Designing an antibody Fv against a sea urchin lipocalin/cytosolic fatty-acid binding domain-containing protein

Target sequence: MVSVDLSGSWKLVSSENLDKFLKACGVGLVHRTMACKVNPTVDIKQDGGGTFEIATRTPLNKQEMRFKVDEVFKGNIPWEKSDREMKASWEDEKLVIRMMDDVDGSEPVFARYIDGEQLVLAQSKKGVESKRYFQRITQTKERNQ

Starting antibody: VH: QVQLLESGAELARPGASVKLSCKASGYTSTDYFMQWVRQRPGQGLEWIGAIRTENGLTRYSQKFKGKATLTADTSSSTASMQLSSLASEDSAVYYCARQNHSLQYWGQGTSVTVSS VL: DIQMTQSPSSLSASLGGKVTITCKANQDIDDDLAWYQHKPGKGPRLLIYYTDTLQSGISSRFSGSGSGRDYSFSISNLEPEDAATYYCLQDKTLPKTFGGGTKLEIK

A model of the two together, with the target as the first chain:
Amino acid sequence: MVSVDLSGSWKLVSSENLDKFLKACGVGLVHRTMACKVNPTVDIKQDGGGTFEIATRTPLNKQEMRFKVDEVFKGNIPWEKSDREMKASWEDEKLVIRMMDDVDGSEPVFARYIDGEQLVLAQSKKGVESKRYFQRITQTKERNQ
Amino acid sequence: QVQLLESGAELARPGASVKLSCKASGYTSTDYFMQWVRQRPGQGLEWIGAIRTENGLTRYSQKFKGKATLTADTSSSTASMQLSSLASEDSAVYYCARQNHSLQYWGQGTSVTVSS
Amino acid sequence: DIQMTQSPSSLSASLGGKVTITCKANQDIDDDLAWYQHKPGKGPRLLIYYTDTLQSGISSRFSGSGSGRDYSFSISNLEPEDAATYYCLQDKTLPKTFGGGTKLEIK
């Protein structure tokens, strides 16, 4: 089965419903306000064997996840202090990451997919959904500054 | 379309056990969360617990620990609840429900009657 | 456990009218509140989740509002099929807990 290619360098261009989603996740007002003002860049490396490296950079920090599809891994949710056990799988051409300790469907779910020329990060918790839209960066946009 | 079909009505004596089943259809994934809710005669709804079918992880309301045991069989798309040490207060309609963004899909209910 | 106090326990209303049902939690549930319709012989039906989000396929005559510990649910332009028992459910913390229910009769 051929998976979707998410690889590339991506820059956030817009978000939908991020504040409400973060509130549903228990994030305080100050941190939600800051998160809504930051425009991260995301680098995704993906090989043909289902191995991913996803690096998210902001002015304040850099976070990385490395995993193989269908294998349990330790990942970090940006607003949480501790790593969580997670598993990624392909669902309808979306790379979906779920929490291994979720027992009733109440934990956050993260899905990444291509829509047209954009990378979409869809995030949900108990029906509160946020989408973040990213545009591909070329080498000329990453100028030596 | 998602459908949940529950097993038929049960009549049991005090002290006995019964096993209720809930068969899911219309799913494309074997990783979902089946939850159980009861309604005693003239009473409201009570959440019993949940099971994740992918790994068998369970959680129970404290009231039902030791009373209810949840299992799932992904090969038959069937979740089950065993009720043990039945007493008259266990007479109720028992529902299975599947979580999506809330308890969206429900079975039709299984009546359990405990009488001496 | 979070306790949900739902009121009224029953009410009667006329066709075309409007009713409002409330649920109060004994602690903040951060909008994680759903509303269900339950008719005899059937499983409950989800109407609204996360306080005010209408479930797909549900009439816009149903609405929800609230925050913190205090939540409301309304049905406008009542129809005969609205006769049912209605429940709120908090889904913030396990165990999930329902309100005591409101039986609505249409006269």

The site spans the target's Met100 to Ser106 loop, its Lys126 to Val128 stretch, helical Lys20 and Ala24, and nearby strand residues including Lys87 and Arg98. Numbering is sequential along each chain. All structures and binding outcomes here are computer predictions, not measurements. Each design modifies the incumbent, the best design so far.

Problem: Heavy-chain Phe33 lies against target Asp102 to Gly105, light-chain Asp32 forms a salt bridge with target Lys126, and light-chain Leu94 touches target Asp104. Is predicted binding weaker or stronger with heavy-chain F33L plus light-chain D32R and L94T?

Solution: Much weaker, with no reliable pose. Losing the ring and putting a positive charge near target Lys126 are both plausible causes. The start remains the incumbent.

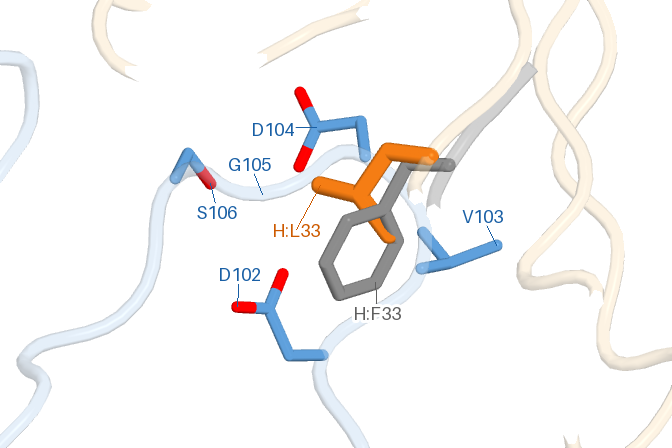
Heavy-chain F33L overlaid on the earlier pose, with the old side chain gray, the new one orange and target Asp102 to Ser106 blue. In every panel, a dashed line is a polar contact in that particular model; some don't hold up in repeat predictions, and the text doesn't count them.

Problem: Heavy-chain Phe33 covers the target's Asp104 loop, and heavy-chain His101 touches target Gly127. Does predicted binding survive heavy-chain F33H and H101P intact?

Solution: Yes, and it improves, so both carry forward. His33 keeps the ring contacts and adds a hydrogen bond to the target's Asp102 backbone. Pro101 still meets Gly127 and may stiffen CDR-H3. Either could be responsible.

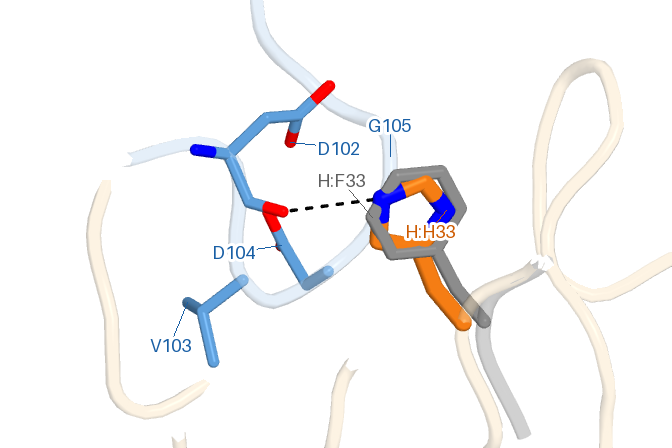
Heavy-chain F33H beside target Asp102 to Gly105.

Problem: Heavy-chain His33 bonds to the target's Asp102 backbone. Light-chain Gln55 has no steady contact, Asp91 touches target Lys126 near target Asp104, and Lys96 pairs with that Asp104. What predicted consequence do heavy-chain H33F and light-chain Q55L, D91Y and K96Y have?

Solution: Binding becomes stronger, and all four are kept. Phe33 covers the same loop, while Leu55 stays off the interface. Tyr91 retains the Lys126 contacts, and Tyr96 hydrogen-bonds to Asp104. Removing the repulsion between light-chain Asp91 and target Asp104 may help, though no mutation is isolated.

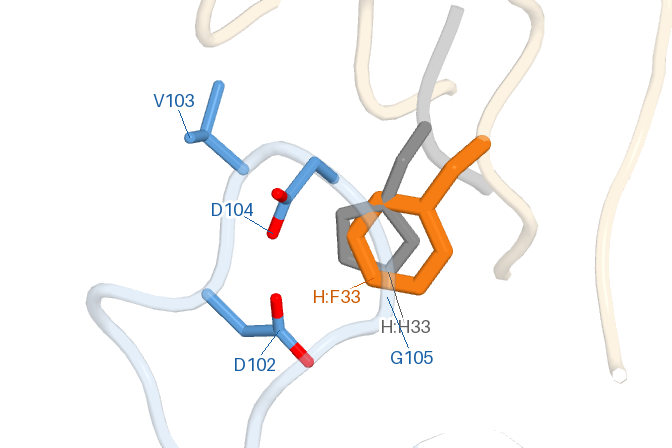
Heavy-chain H33F beside target Asp102 to Gly105.

Problem: Heavy-chain Gln99 hydrogen-bonds to the backbone of target Asp104 and Gly105, and light-chain Thr53 to target Lys20. Are heavy-chain Q99K and light-chain T53N worth making?

Solution: Probably not; binding is predicted to fall. Asn53 keeps its bond, but Lys99 only rests against Gly105, and neighboring heavy-chain Asn100 loses its contacts. Glutamine's amide probably suits this backbone better.

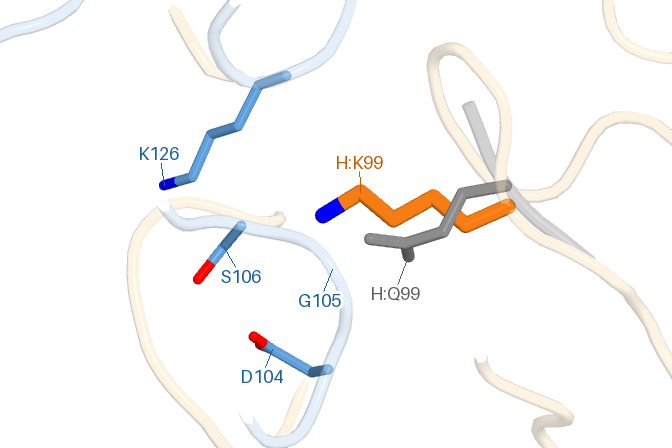
Heavy-chain Q99K with target Asp104 to Ser106 and Lys126.

Problem: Heavy-chain Phe33 covers the Asp104 loop, Asn55 grazes target Met100, and Leu57 touches target Asp101 and Val103. Light-chain Tyr50 meets target Lys20, Ala24 and Val128. Would heavy-chain F33L, N55K and L57H with light-chain Y50S bind more tightly or loosely in the model?

Solution: Far more loosely, and the design is dropped. No dependable pose emerges, perhaps because two aromatic contact surfaces disappear together.

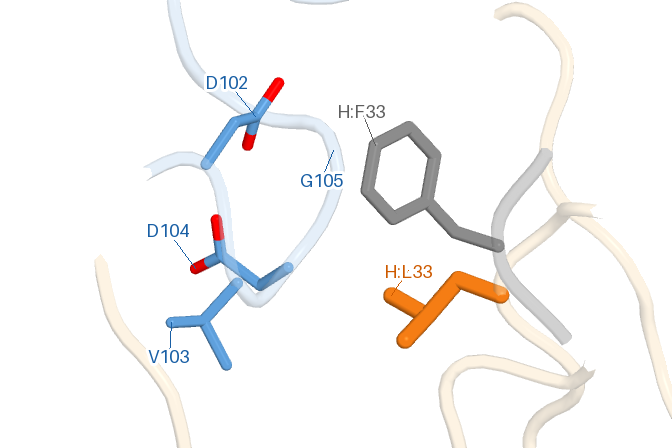
Heavy-chain F33L with target Asp102 to Gly105.

Problem: Heavy-chain Asp31 grazes target Arg98, heavy-chain Gln99 bonds to the target loop's backbone, and light-chain Tyr91 lies against target Lys126. Before ordering heavy-chain D31N and Q99H with light-chain Y91E, should we expect them to hurt binding?

Solution: Yes, predicted binding suffers. Asn31 has no steady contact, His99 only skims the loop, and Glu91 keeps just its backbone bond to Lys126. Lost hydrogen bonds and an acid returning near target Asp104 may both matter.

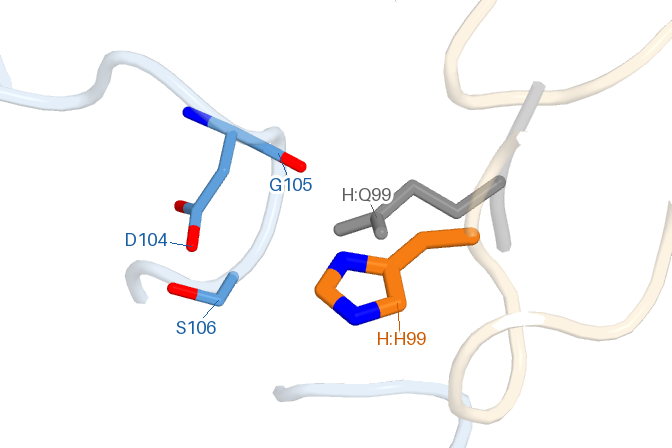
Heavy-chain Q99H with target Asp104 to Ser106.

Problem: Heavy-chain Glu54 pairs with target Lys87, heavy-chain Leu57 touches target Asp101 and Val103, and light-chain framework Tyr49 brushes target Gly127. Is predicted binding weaker or stronger with heavy-chain E54R and L57F plus light-chain Y49W?

Solution: Much weaker. Trp49 rests on target Gly127 and Val128, but Phe57 makes only glancing contact. Arg54 trades a salt bridge for likely repulsion from target Lys87 and Arg98.

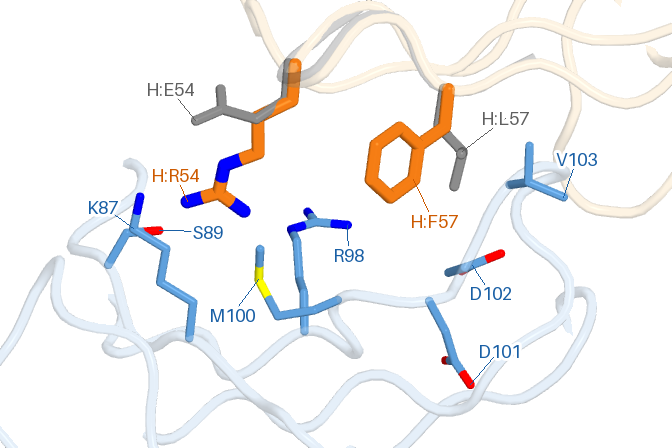
Heavy-chain L57F and E54R with target Lys87, Arg98 and Met100 to Val103.

Problem: Heavy-chain Leu57 meets target Asp101 and Val103, and light-chain Tyr96 hydrogen-bonds to target Asp104. Does predicted binding survive heavy-chain L57I and light-chain Y96F intact?

Solution: No, it weakens. Both new side chains make only faint contact. Phe96 lacks the hydroxyl that bonded to Asp104, a plausible cost despite contacts gained elsewhere.

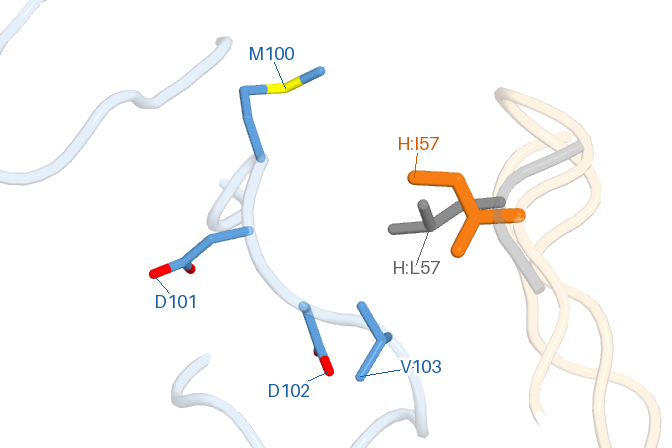
Heavy-chain L57I with target Met100 to Val103.

Problem: Light-chain Asp32 and Tyr91 engage target Lys126, while Tyr96 holds target Asp104. What predicted consequence do light-chain D32R, Y91V and Y96L have?

Solution: Binding becomes far weaker, and the model finds no convincing placement. Charge reversal and the loss of both rings probably undermine the hold on these two target residues.

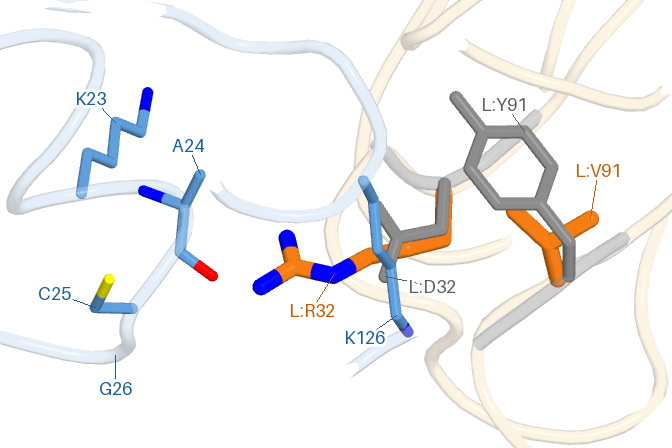
Light-chain D32R and Y91V overlaid on the earlier pose, with target Lys23 to Gly26 and Lys126.

Problem: Heavy-chain Asp31 grazes target Arg98, Leu57 touches target Asp101 and Val103, and Ser102 brushes target Lys126. Are heavy-chain D31T, L57A and S102P worth making?

Solution: Probably, yes. A gain in binding is predicted, and this becomes the incumbent. Thr31 settles against Arg98, Ala57 keeps the Val103 contact, and light-chain Tyr49 gains a bond to the target's Gly127 backbone. Pro102 still only brushes Lys126 but may steady CDR-H3. The credit cannot be divided.

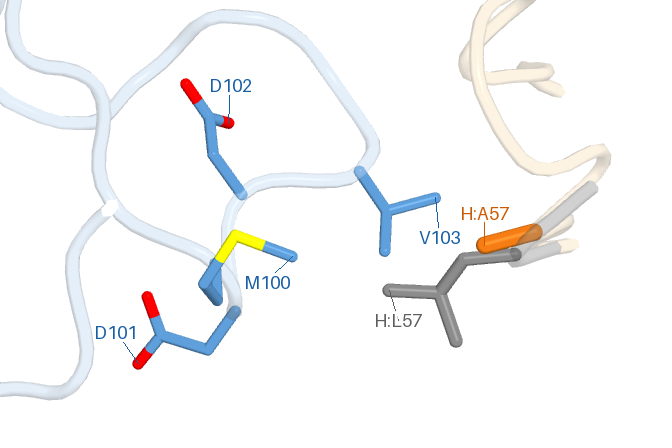
Heavy-chain L57A with target Met100 to Val103.

Problem: Heavy-chain Tyr27 has no steady contact, and Ala57 touches target Val103. Light-chain Asp32 pairs with target Lys126, and Tyr50 meets target Lys20, Ala24 and Val128. Would heavy-chain Y27T and A57L with light-chain D32I and Y50W bind more tightly or loosely in the model?

Solution: More loosely. Leu57 regains target Asp101, and Trp50 exchanges the Lys20 contact for a bond to the Lys126 backbone. Ile32 touches Lys126 but cannot form a salt bridge, which may contribute to the loss.

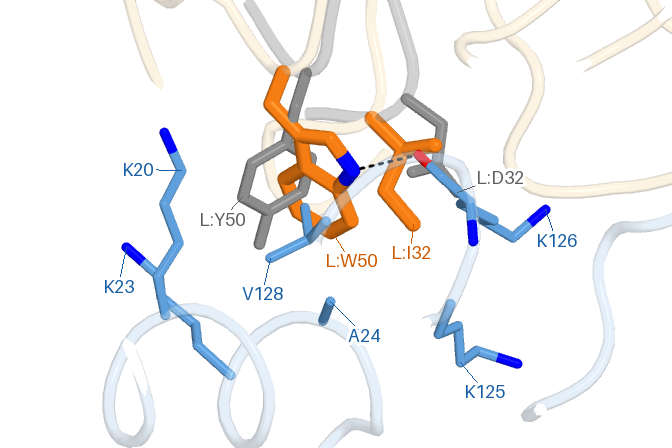
Light-chain Y50W and D32I with target Lys20, Ala24, Lys126 and Val128.

Problem: Heavy-chain Tyr27 is off the interface, heavy-chain Phe33 covers the Asp104 loop, and light-chain Asp32 pairs with target Lys126. Before ordering heavy-chain Y27F and F33L with light-chain D32E, should we expect them to hurt binding?

Solution: Yes, predicted binding suffers badly. Glu32 preserves the salt bridge, but Leu33 reaches only Asp104, and heavy-chain Gln35 and Ala50 lose that residue. The loop seems to need a flat ring, though F33L is never tested alone.

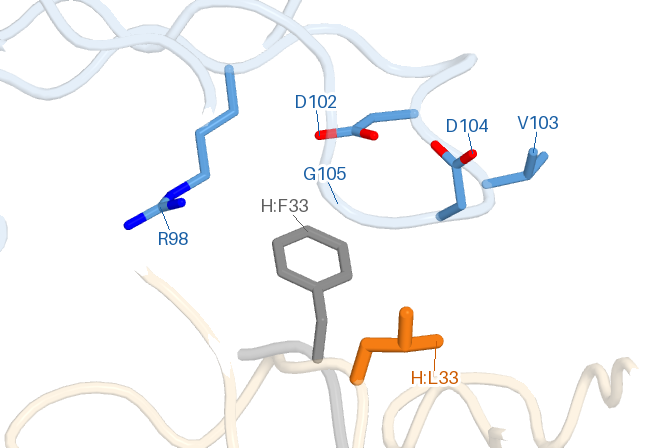
Heavy-chain F33L with target Arg98 and Asp102 to Gly105.

Problem: Heavy-chain Ser29 hydrogen-bonds to target Glu91, Arg59 touches target Val103, and Pro102 grazes target Lys126. Is predicted binding weaker or stronger with heavy-chain S29N, R59W and P102E?

Solution: Much weaker, with no trustworthy pose. Tryptophan might crowd the target loop, but the contacts do not identify a cause.

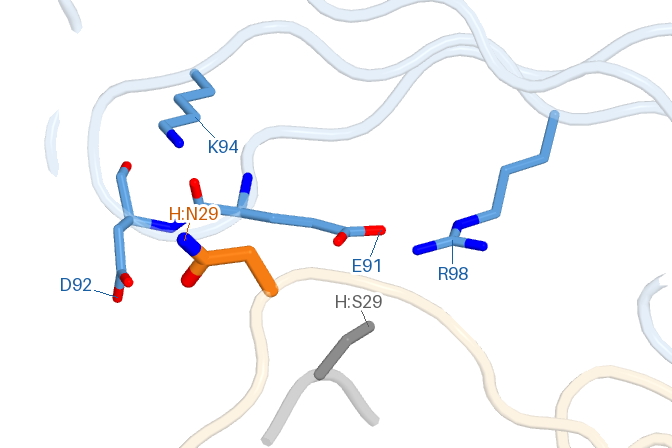
Heavy-chain S29N overlaid on the earlier pose, with target Glu91, Asp92, Lys94 and Arg98.

Problem: Heavy-chain Tyr27 has no steady contact, while Arg52 bonds to the backbone of target Met99, Met100 and Asp102. Light-chain Asp32 and Tyr96 hold target Lys126 and Asp104, respectively. Does predicted binding survive heavy-chain Y27H and R52F with light-chain D32K and Y96R intact?

Solution: No, it weakens sharply, and the pose is uncertain. Phenylalanine cannot supply arginine's hydrogen bonds, and Lys32 probably repels target Lys126.

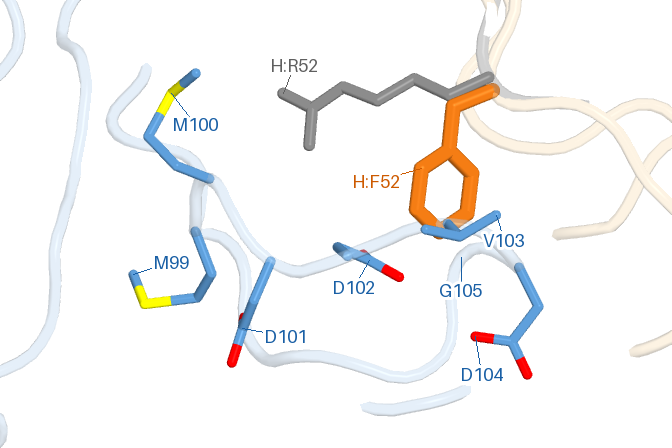
Heavy-chain R52F overlaid on the earlier pose, with target Met99 to Gly105.

The best design carries heavy-chain D31T, L57A, H101P and S102P with light-chain Q55L, D91Y and K96Y. It is predicted to bind far better than the start, with a confidently modelled interface.

Final antibody: VH: QVQLLESGAELARPGASVKLSCKASGYTSTTYFMQWVRQRPGQGLEWIGAIRTENGATRYSQKFKGKATLTADTSSSTASMQLSSLASEDSAVYYCARQNPPLQYWGQGTSVTVSS VL: DIQMTQSPSSLSASLGGKVTITCKANQDIDDDLAWYQHKPGKGPRLLIYYTDTLLSGISSRFSGSGSGRDYSFSISNLEPEDAATYYCLQYKTLPYTFGGGTKLEIK

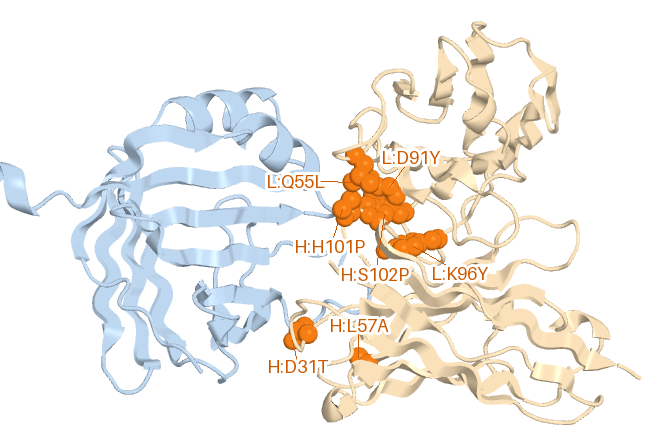
The final complex, with the target pale blue, the antibody pale orange and side chains differing from the start as orange spheres.

The predictions favor a binder that grips the target's Asp104 loop and Lys126 together. For the loop, they favor a ring at heavy-chain 33, backbone hydrogen bonds from heavy-chain Gln35, Arg52 and Gln99, and light-chain Tyr96 bonding to Asp104. Alanine suffices at heavy-chain 57. For Lys126, they favor light-chain Asp32 and Tyr91. At the edges, heavy-chain Glu54 complements target Lys87, and light-chain Tyr50 covers the target's helix.

Although these mutations are only tested in combination, the predictions argue against leucine at heavy-chain 33, replacing heavy-chain Gln99, positive charges at light-chain 32 or heavy-chain 54, and an acid at light-chain 91.